The target is a DUF3718 domain-containing protein from Alteromonadales.

Target sequence, whose residues are written without a prefix: MKKTLLSLSAFALVSISTFSANVAAEDDMSVRICEYTQIDDKSRLRSFLKDNNLKIRAVFDKIQCNGENILVFSATSKALNTGEFIIGQLPKSVVSDNLAAIKEKSPHLLLVAEERVK

Starting antibody Fv, with heavy (H:) and light (L:) chains each numbered sequentially: VH: QVQLQQSGPRLVRPSQTLSLTCAISGDSVSNGKAIWSWIRQSPSRGLEWLGRTIPFYGGNNDYAVSVKSRITVNPDTSRNQFTLQLNSVTPEDTALYYCARYSSSDDDSDSVDYYWGQGTLVTVSS VL: QSALTQPASVSGSPGQSITISCTGTSSLIKNNDFVSWYQQHPDKAPKVLLYEVSKRQSGVSSRFSGSKSGNTASLTISGLQAEDQADYHCSSETNPGRLVFGGGTKLTVL

Backbone model:
Amino acid sequence: MKKTLLSLSAFALVSISTFSANVAAEDDMSVRICEYTQIDDKSRLRSFLKDNNLKIRAVFDKIQCNGENILVFSATSKALNTGEFIIGQLPKSVVSDNLAAIKEKSPHLLLVAEERVK
Amino acid sequence: QVQLQQSGPRLVRPSQTLSLTCAISGDSVSNGKAIWSWIRQSPSRGLEWLGRTIPFYGGNNDYAVSVKSRITVNPDTSRNQFTLQLNSVTPEDTALYYCARYSSSDDDSDSVDYYWGQGTLVTVSS
Amino acid sequence: QSALTQPASVSGSPGQSITISCTGTSSLIKNNDFVSWYQQHPDKAPKVLLYEVSKRQSGVSSRFSGSKSGNTASLTISGLQAEDQADYHCSSETNPGRLVFGGGTKLTVL
Repeated sequence: MKKTLLSLSAFALVSISTFSANVAAEDDMSVRICEYTQIDDKSRLRSFLKDNNLKIRAVFDKIQCNGENILVFSATSKALNTGEFIIGQLPKSVVSDNLAAIKEKSPHLLLVAEERVK
Repeated sequence: QVQLQQSGPRLVRPSQTLSLTCAISGDSVSNGKAIWSWIRQSPSRGLEWLGRTIPFYGGNNDYAVSVKSRITVNPDTSRNQFTLQLNSVTPEDTALYYCARYSSSDDDSDSVDYYWGQGTLVTVSS
Repeated sequence: QSALTQPASVSGSPGQSITISCTGTSSLIKNNDFVSWYQQHPDKAPKVLLYEVSKRQSGVSSRFSGSKSGNTASLTISGLQAEDQADYHCSSETNPGRLVFGGGTKLTVL
């Protein structure tokens, strides 16, 4: 236990200098997508994705916002404009898998998601 | 209608900490769709964005590189305000300080909500 | 030294049209649609005139228009009036709430 804690501390210090640089770059991209989603700024979200050659479908599994996927996070945030955009960009099966979580968070986005999966 | 009311000292000595407060009415500092910002203006630098906080996503803060090591922006839910703390000030930090609120409107809206406080002139001098 | 370059001053006579430029990098202007223009009268906070290059804020006169070509954004004021005498600032938003401002332009109406 003490050797494991010392090993984690030593690994964390070395990993912080190397890991922080790499993680900061990837976290910065994920943080920006989460922030644009939360503030419901569809124009900036779309522009950010375009400028970085990103697709919601391609990054969906790699991004979490406060422990939620970006679709559920848009519902938690009551982000109707970005939520509708995200629903339209995802495969119908992915939207369908998240209907229960969306229902708990946003009646408005549930209606959009149900229409999407028809 | 959103209003921002600033308060804080107008004179701060070098090496001290500059602390400013922005009180909010007509909105909540916890509004997840709003961005709460500090901007300053001086004759030599013009308008300069300092930093902002978004209250929901992990309390995320973003700061200008020029002040990143010295600045903190904090929301205060209990008093419905947010603060600027700038440590180790020098005469180069003399400026008119503004707080501001940005809230994106819908895509087809004719407006973007960027409300500014009245400004606080802070002089850093011995 | 601002990353967005504006002329320090511009002047015009009543009724004329004038244009104020804002030049930056491709990441700030050419490839970024989140360019705004602000009007600032003495002892007042800046007021948004235009956002997203050319969209007018509610309540702003149609005499104010905006455009972008390459790395330069432009504010055009037609039918110049005495009340237009003010400082004008451009900005570019690179991340949510992260702003870069131009150095500002003093407009004198003669």

All structures and effects on binding described here are computed predictions, and none has been measured in the laboratory.

## Step 1: H:R52→L

The change H:R52→L, in CDR-H2, ranks lower than the starting design. The arginine forms a salt bridge with E35 on a target helix, which a short, uncharged leucine cannot reproduce. Losing this pairing is the likely cost, although the variant cannot be placed reliably on the target.

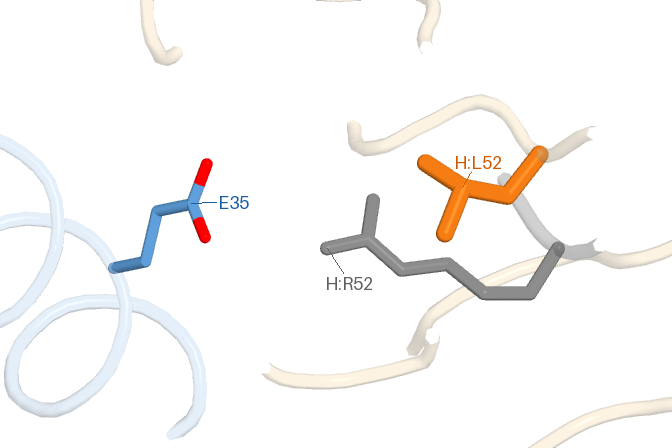
H:R52→L beside target E35, with the old side chain in gray, the new one in orange and the target residue in blue. Each close-up shows one of several predicted models, with close polar atoms joined by dashes; the text counts only contacts that most of the models share.

## Step 2: H:Y57→T

Predicted binding is weaker with H:Y57→T, also in CDR-H2. The tyrosine lies against V31, C34, E35, C65, N66 and F73 and makes a backbone hydrogen bond to Q38. The variant's binding geometry is uncertain, but threonine is probably too small to cover this broad, partly hydrophobic patch.

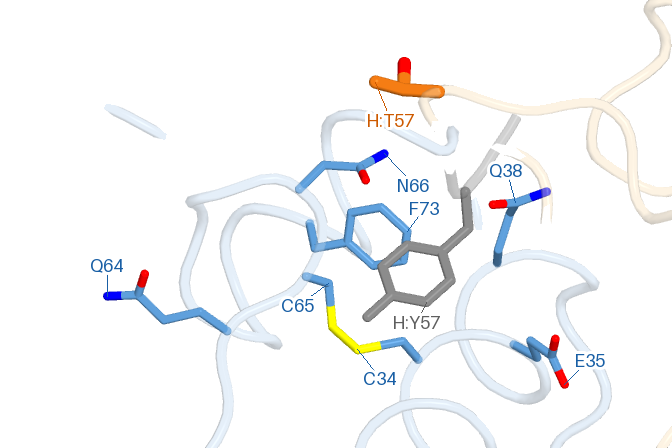
H:Y57→T overlaid on the earlier design's pose, with target residues including C34, Q38, C65, N66 and F73.

## Step 3: H:S104→V

In CDR-H3, H:S104→V is expected to enhance affinity. Serine and valine both rest against D41, so no new partner explains the gain. Valine's branched side chain may fill the space better or restrict the loop's movement. The change is carried forward in the best design so far.

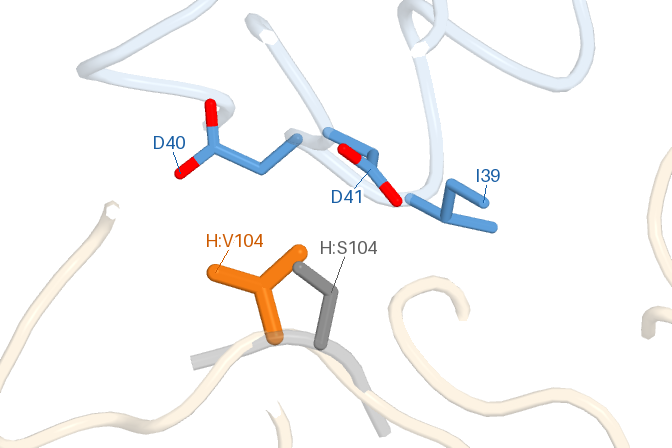
H:S104→V with target I39, D40 and D41.

## Step 4: H:G32→K

Computed binding goes down sharply with H:G32→K in CDR-H1. The glycine makes a backbone hydrogen bond to Q38, whereas the lysine variant has no dependable bound arrangement. Lacking a side chain, glycine may permit a close approach or a backbone conformation that lysine cannot adopt.

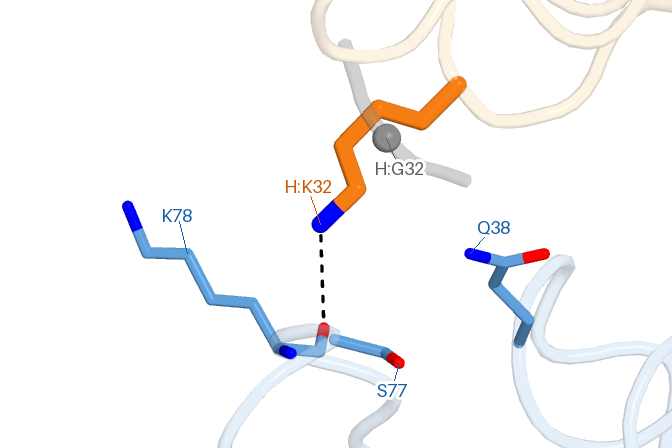
H:G32→K near target Q38, S77 and K78.

## Step 5: H:R52→N

H:R52→N is predicted to be severely damaging. It removes the charge that pairs with E35 and leaves the binder's placement unresolved. Since polar asparagine and nonpolar leucine both fall short of arginine, the position appears to need positive charge, long reach or both.

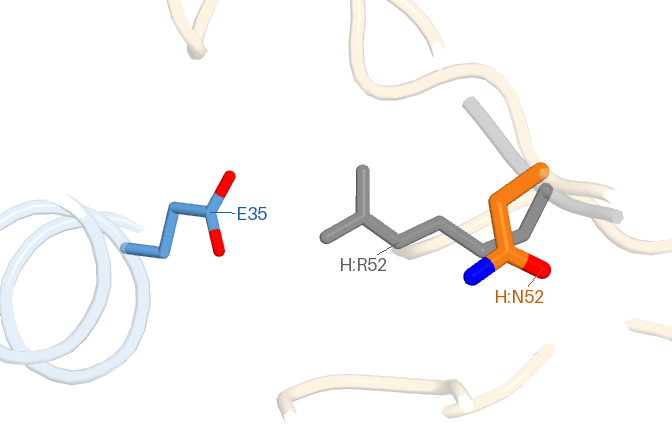
H:R52→N overlaid on the earlier design's pose, beside target E35.

## Step 6: L:D33→N

The CDR-L1 change L:D33→N is predicted to be tolerated, ranking about level with the best design so far. The aspartate only grazes S47 and K50, and the asparagine has no consistent partner, which suggests that this peripheral charge matters little. Elsewhere, H:Y57 loses contact with V31. The change is not kept.

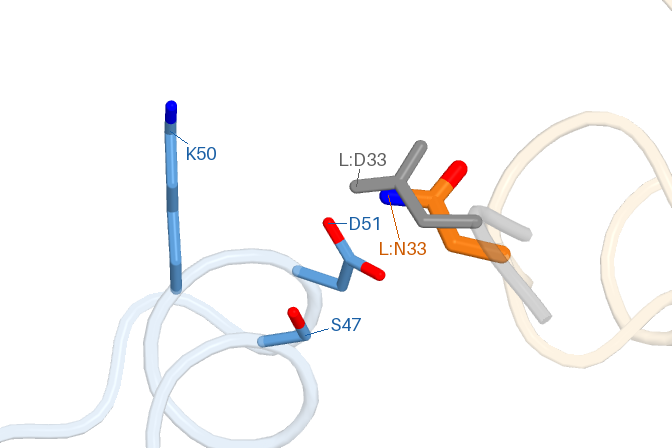
L:D33→N with target S47, K50 and D51.

## Step 7: L:E93→D and L:N95→G

Together, the CDR-L3 changes L:E93→D and L:N95→G are predicted to be advantageous. The aspartate preserves the salt bridge to R44 with a shorter side chain. L:N95 packs against R32 and hydrogen-bonds to it, while the glycine only brushes R32, Y36 and R44. In the heavy chain, H:N60 recovers a hydrogen bond to E35 also seen in the starting design.

Smaller residues may let the loop settle more comfortably against the target's helices, but neither change can be credited alone. Both are carried forward.

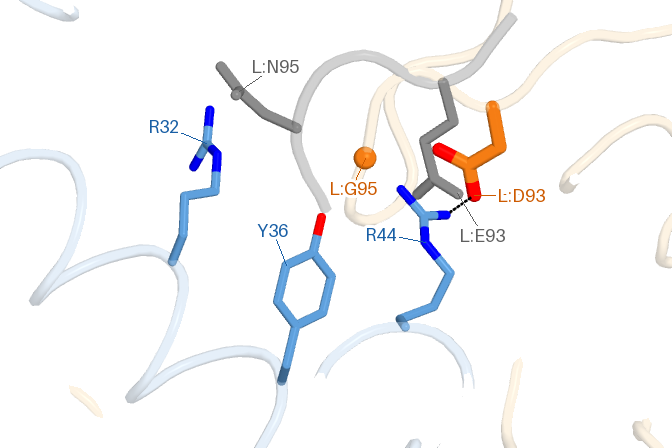
L:E93→D and L:N95→G with target R32, Y36 and R44.

## Step 8: H:Y57→G

With H:Y57→G, the variant ranks far lower than the best design so far. The tyrosine's packing against C34, C65, N66 and F73 disappears, as does the backbone hydrogen bond to Q38, leaving only a glancing contact with N66. The ring therefore seems both to cover the patch and to hold the backbone in position.

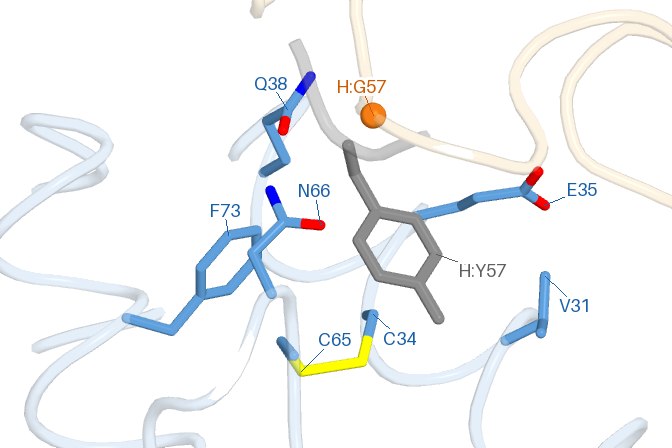
H:Y57→G among target residues including C34, Q38, C65, N66 and F73.

## Step 9: H:K33→V and L:E52→Y

Combining H:K33→V in CDR-H1 with L:E52→Y in CDR-L2 is expected to reduce affinity greatly. The lysine lies along I39 and D40, forms a salt bridge with D40 and hydrogen-bonds to the backbone of K78. L:E52, by contrast, scarcely reaches S43. Loss of the lysine's interactions is a plausible cause, but the variant yields no trustworthy complex, and the bulky tyrosine may also contribute.

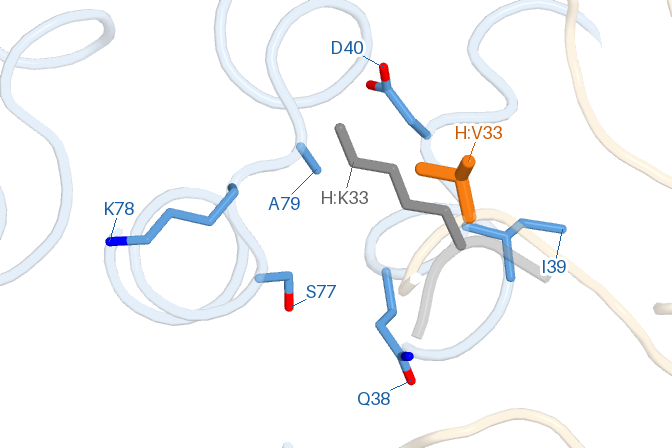
H:K33→V with target residues including I39, D40 and K78.

## Step 10: L:G95→Q

Computed binding is essentially unchanged by L:G95→Q. Like glycine, glutamine only skims R32, Y36 and R44. Elsewhere, L:P96 gains packing against I39 and R44, and H:R52 no longer sits close to the like charge of R32. However, H:K33 loses its salt bridge to D40, and H:I35 its contact with I39. These shifts may offset one another, and glycine stays.

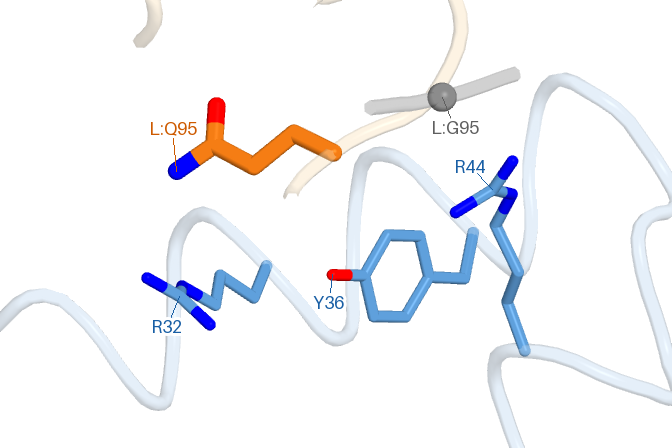
L:G95→Q beside target R32, Y36 and R44.

## Step 11: H:Y57→M

H:Y57→M makes predicted binding weaker. Methionine still meets the hydrophobic C34 and F73, but gives up C65, N66 and the backbone hydrogen bond to Q38. The bond between H:N60 and E35 is also lost. A flexible hydrophobic chain apparently does only part of the work of a flat aromatic ring.

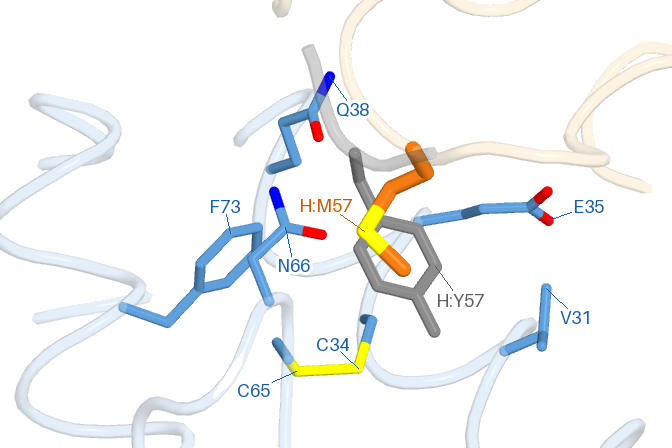
H:Y57→M with target residues including C34, Q38, C65, N66 and F73.

## Step 12: H:G58→Q and H:V104→H

The variant carrying H:G58→Q in CDR-H2 and H:V104→H in CDR-H3 ranks lower. Glutamine adds a backbone hydrogen bond to N66 where glycine has no lasting contact, and histidine rests against D41 as valine does. Meanwhile, L:F34 loses its packing against S43. These contacts do not clearly explain the decline, which cannot be assigned to either change alone.

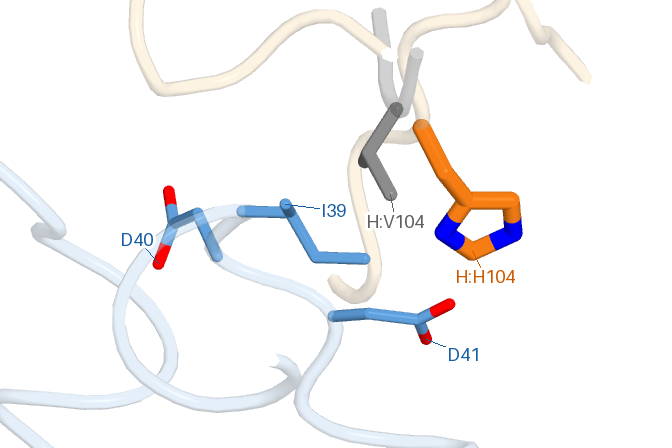
H:V104→H near target I39, D40 and D41.

## Step 13: H:F56→L and L:D93→I

Predicted binding is much weaker when H:F56→L accompanies L:D93→I. The phenylalanine, in CDR-H2, sits against Q38, F73 and T76 and makes a backbone hydrogen bond to N66, while the aspartate pairs with R44. Leucine offers less surface, and isoleucine cannot form a salt bridge. Either loss could matter, and the variant's modelled position is too uncertain to distinguish them.

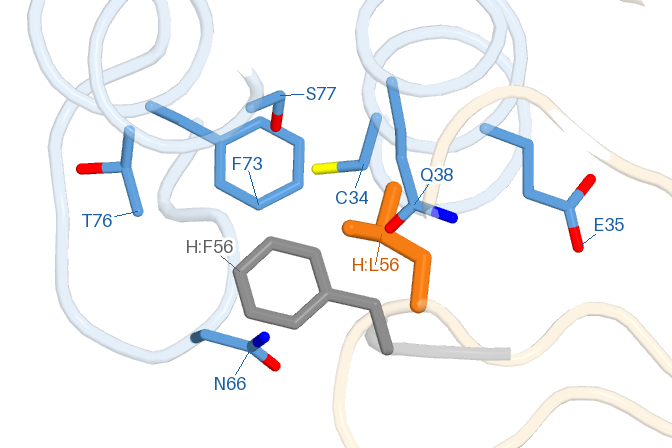
H:F56→L overlaid on the earlier design's pose, with target residues including Q38, N66, F73 and T76.

## Step 14: H:N60→H

H:N60→H, in CDR-H2, ranks about the same as the best design so far. Asparagine hydrogen-bonds to E35, whereas histidine makes no persistent contact with the target. The bond thus appears dispensable, perhaps because H:R52 already engages E35. The change is not adopted.

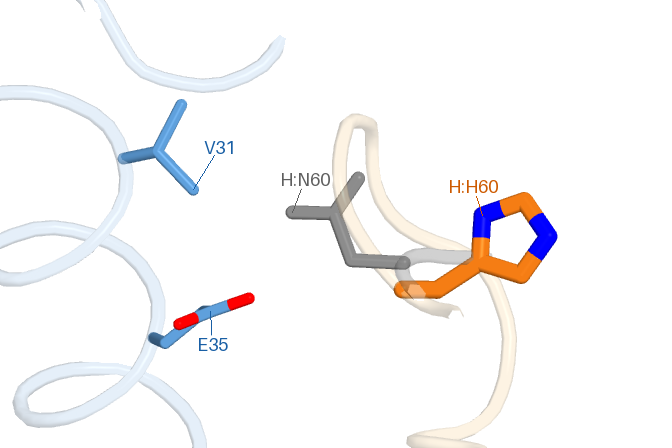
H:N60→H with target V31 and E35.

## Step 15: H:G32→K

Repeated on the design that now includes the CDR-L3 changes, H:G32→K is predicted to be highly damaging. As in step 4, glycine makes a backbone hydrogen bond to Q38, and the lysine variant cannot be positioned with confidence. The agreement between the two backgrounds points to a local constraint in CDR-H1.

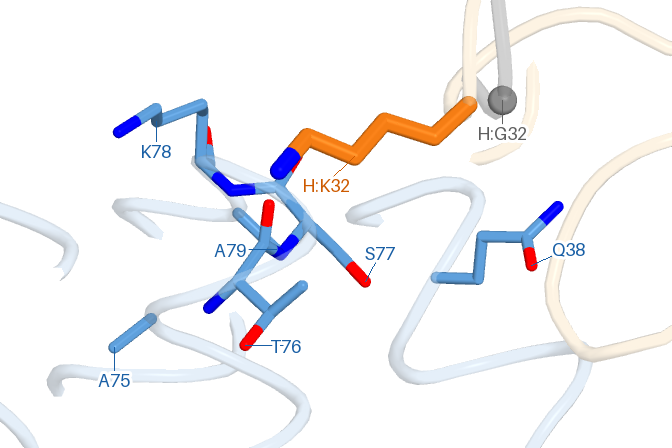
H:G32→K overlaid on the earlier design's pose, with target Q38 and A75 to A79.

## Step 16: L:P96→M

With L:P96→M in CDR-L3, computed binding goes down steeply. The proline nestles against the helical residues R32, E35 and Y36, and no reliable complex emerges with methionine. Proline's compact ring probably fits this surface while fixing the loop's shape, roles that a long, flexible side chain would serve poorly.

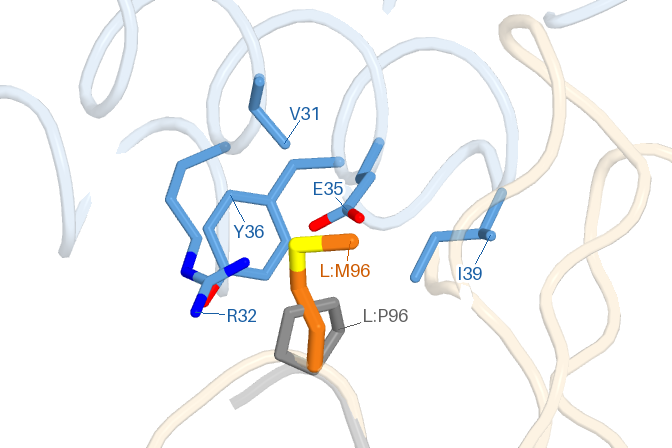
L:P96→M overlaid on the earlier design's pose, with target V31, R32, E35, Y36 and I39.

## Step 17: H:S109→P

Predicted binding is stronger with H:S109→P in CDR-H3. The serine has no stable contact with the target, while the proline packs against N81. Proline may also stiffen the loop in a shape suited to binding. The change is kept.

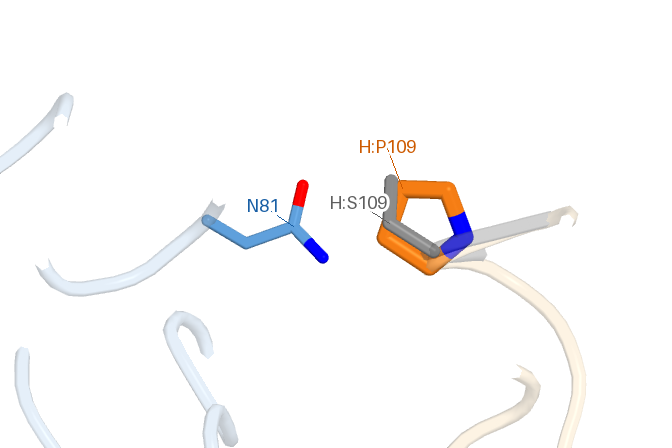
H:S109→P beside target N81.

## The resulting design and the target's preferences

The best design overall combines H:S104→V, H:S109→P, L:E93→D and L:N95→G. It ranks far higher than the start, and its interface is predicted with moderate confidence.

Its sequence is: VH: QVQLQQSGPRLVRPSQTLSLTCAISGDSVSNGKAIWSWIRQSPSRGLEWLGRTIPFYGGNNDYAVSVKSRITVNPDTSRNQFTLQLNSVTPEDTALYYCARYSVSDDDPDSVDYYWGQGTLVTVSS VL: QSALTQPASVSGSPGQSITISCTGTSSLIKNNDFVSWYQQHPDKAPKVLLYEVSKRQSGVSSRFSGSKSGNTASLTISGLQAEDQADYHCSSDTGPGRLVFGGGTKLTVL

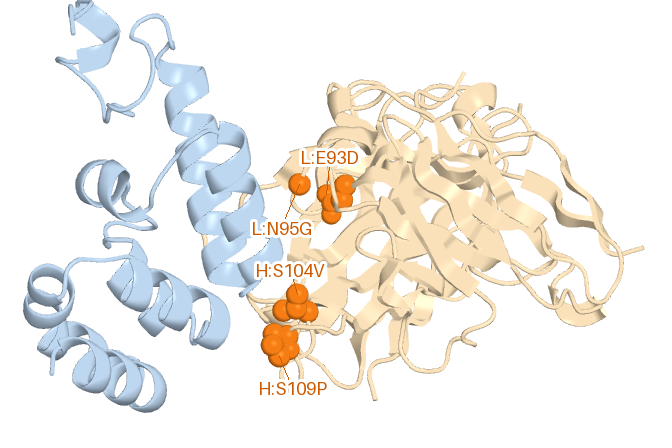
The whole final complex, with the target in pale blue, the binder in pale orange and the side chains that differ from the start as orange spheres.

The predictions favor a binder that combines aromatic packing with complementary charges. Tyrosine at H:57 covers the patch around C34, C65, N66 and F73, and outranks threonine, glycine and methionine. Arginine at H:52 supplies a long, positive partner for E35. H:F56 against Q38 and F73, H:K33 opposite D40 and an acidic residue at L:93 opposite R44 also appear worth preserving, although each is removed only alongside another change.

Compact residues are favored around these contacts: glycine at H:32 beside Q38, proline at L:96 against R32, E35 and Y36, valine at H:104 against D40 and D41, and proline at H:109 against N81. L:D93 and L:G95 are favored as a pair, while L:33, L:95 and H:60 each tolerate an alternative without predicted gain. The changes to avoid, on these predictions, are replacing the H:Y57 ring, removing the charged partners of the target's residues, and putting long side chains in place of H:G32 or L:P96.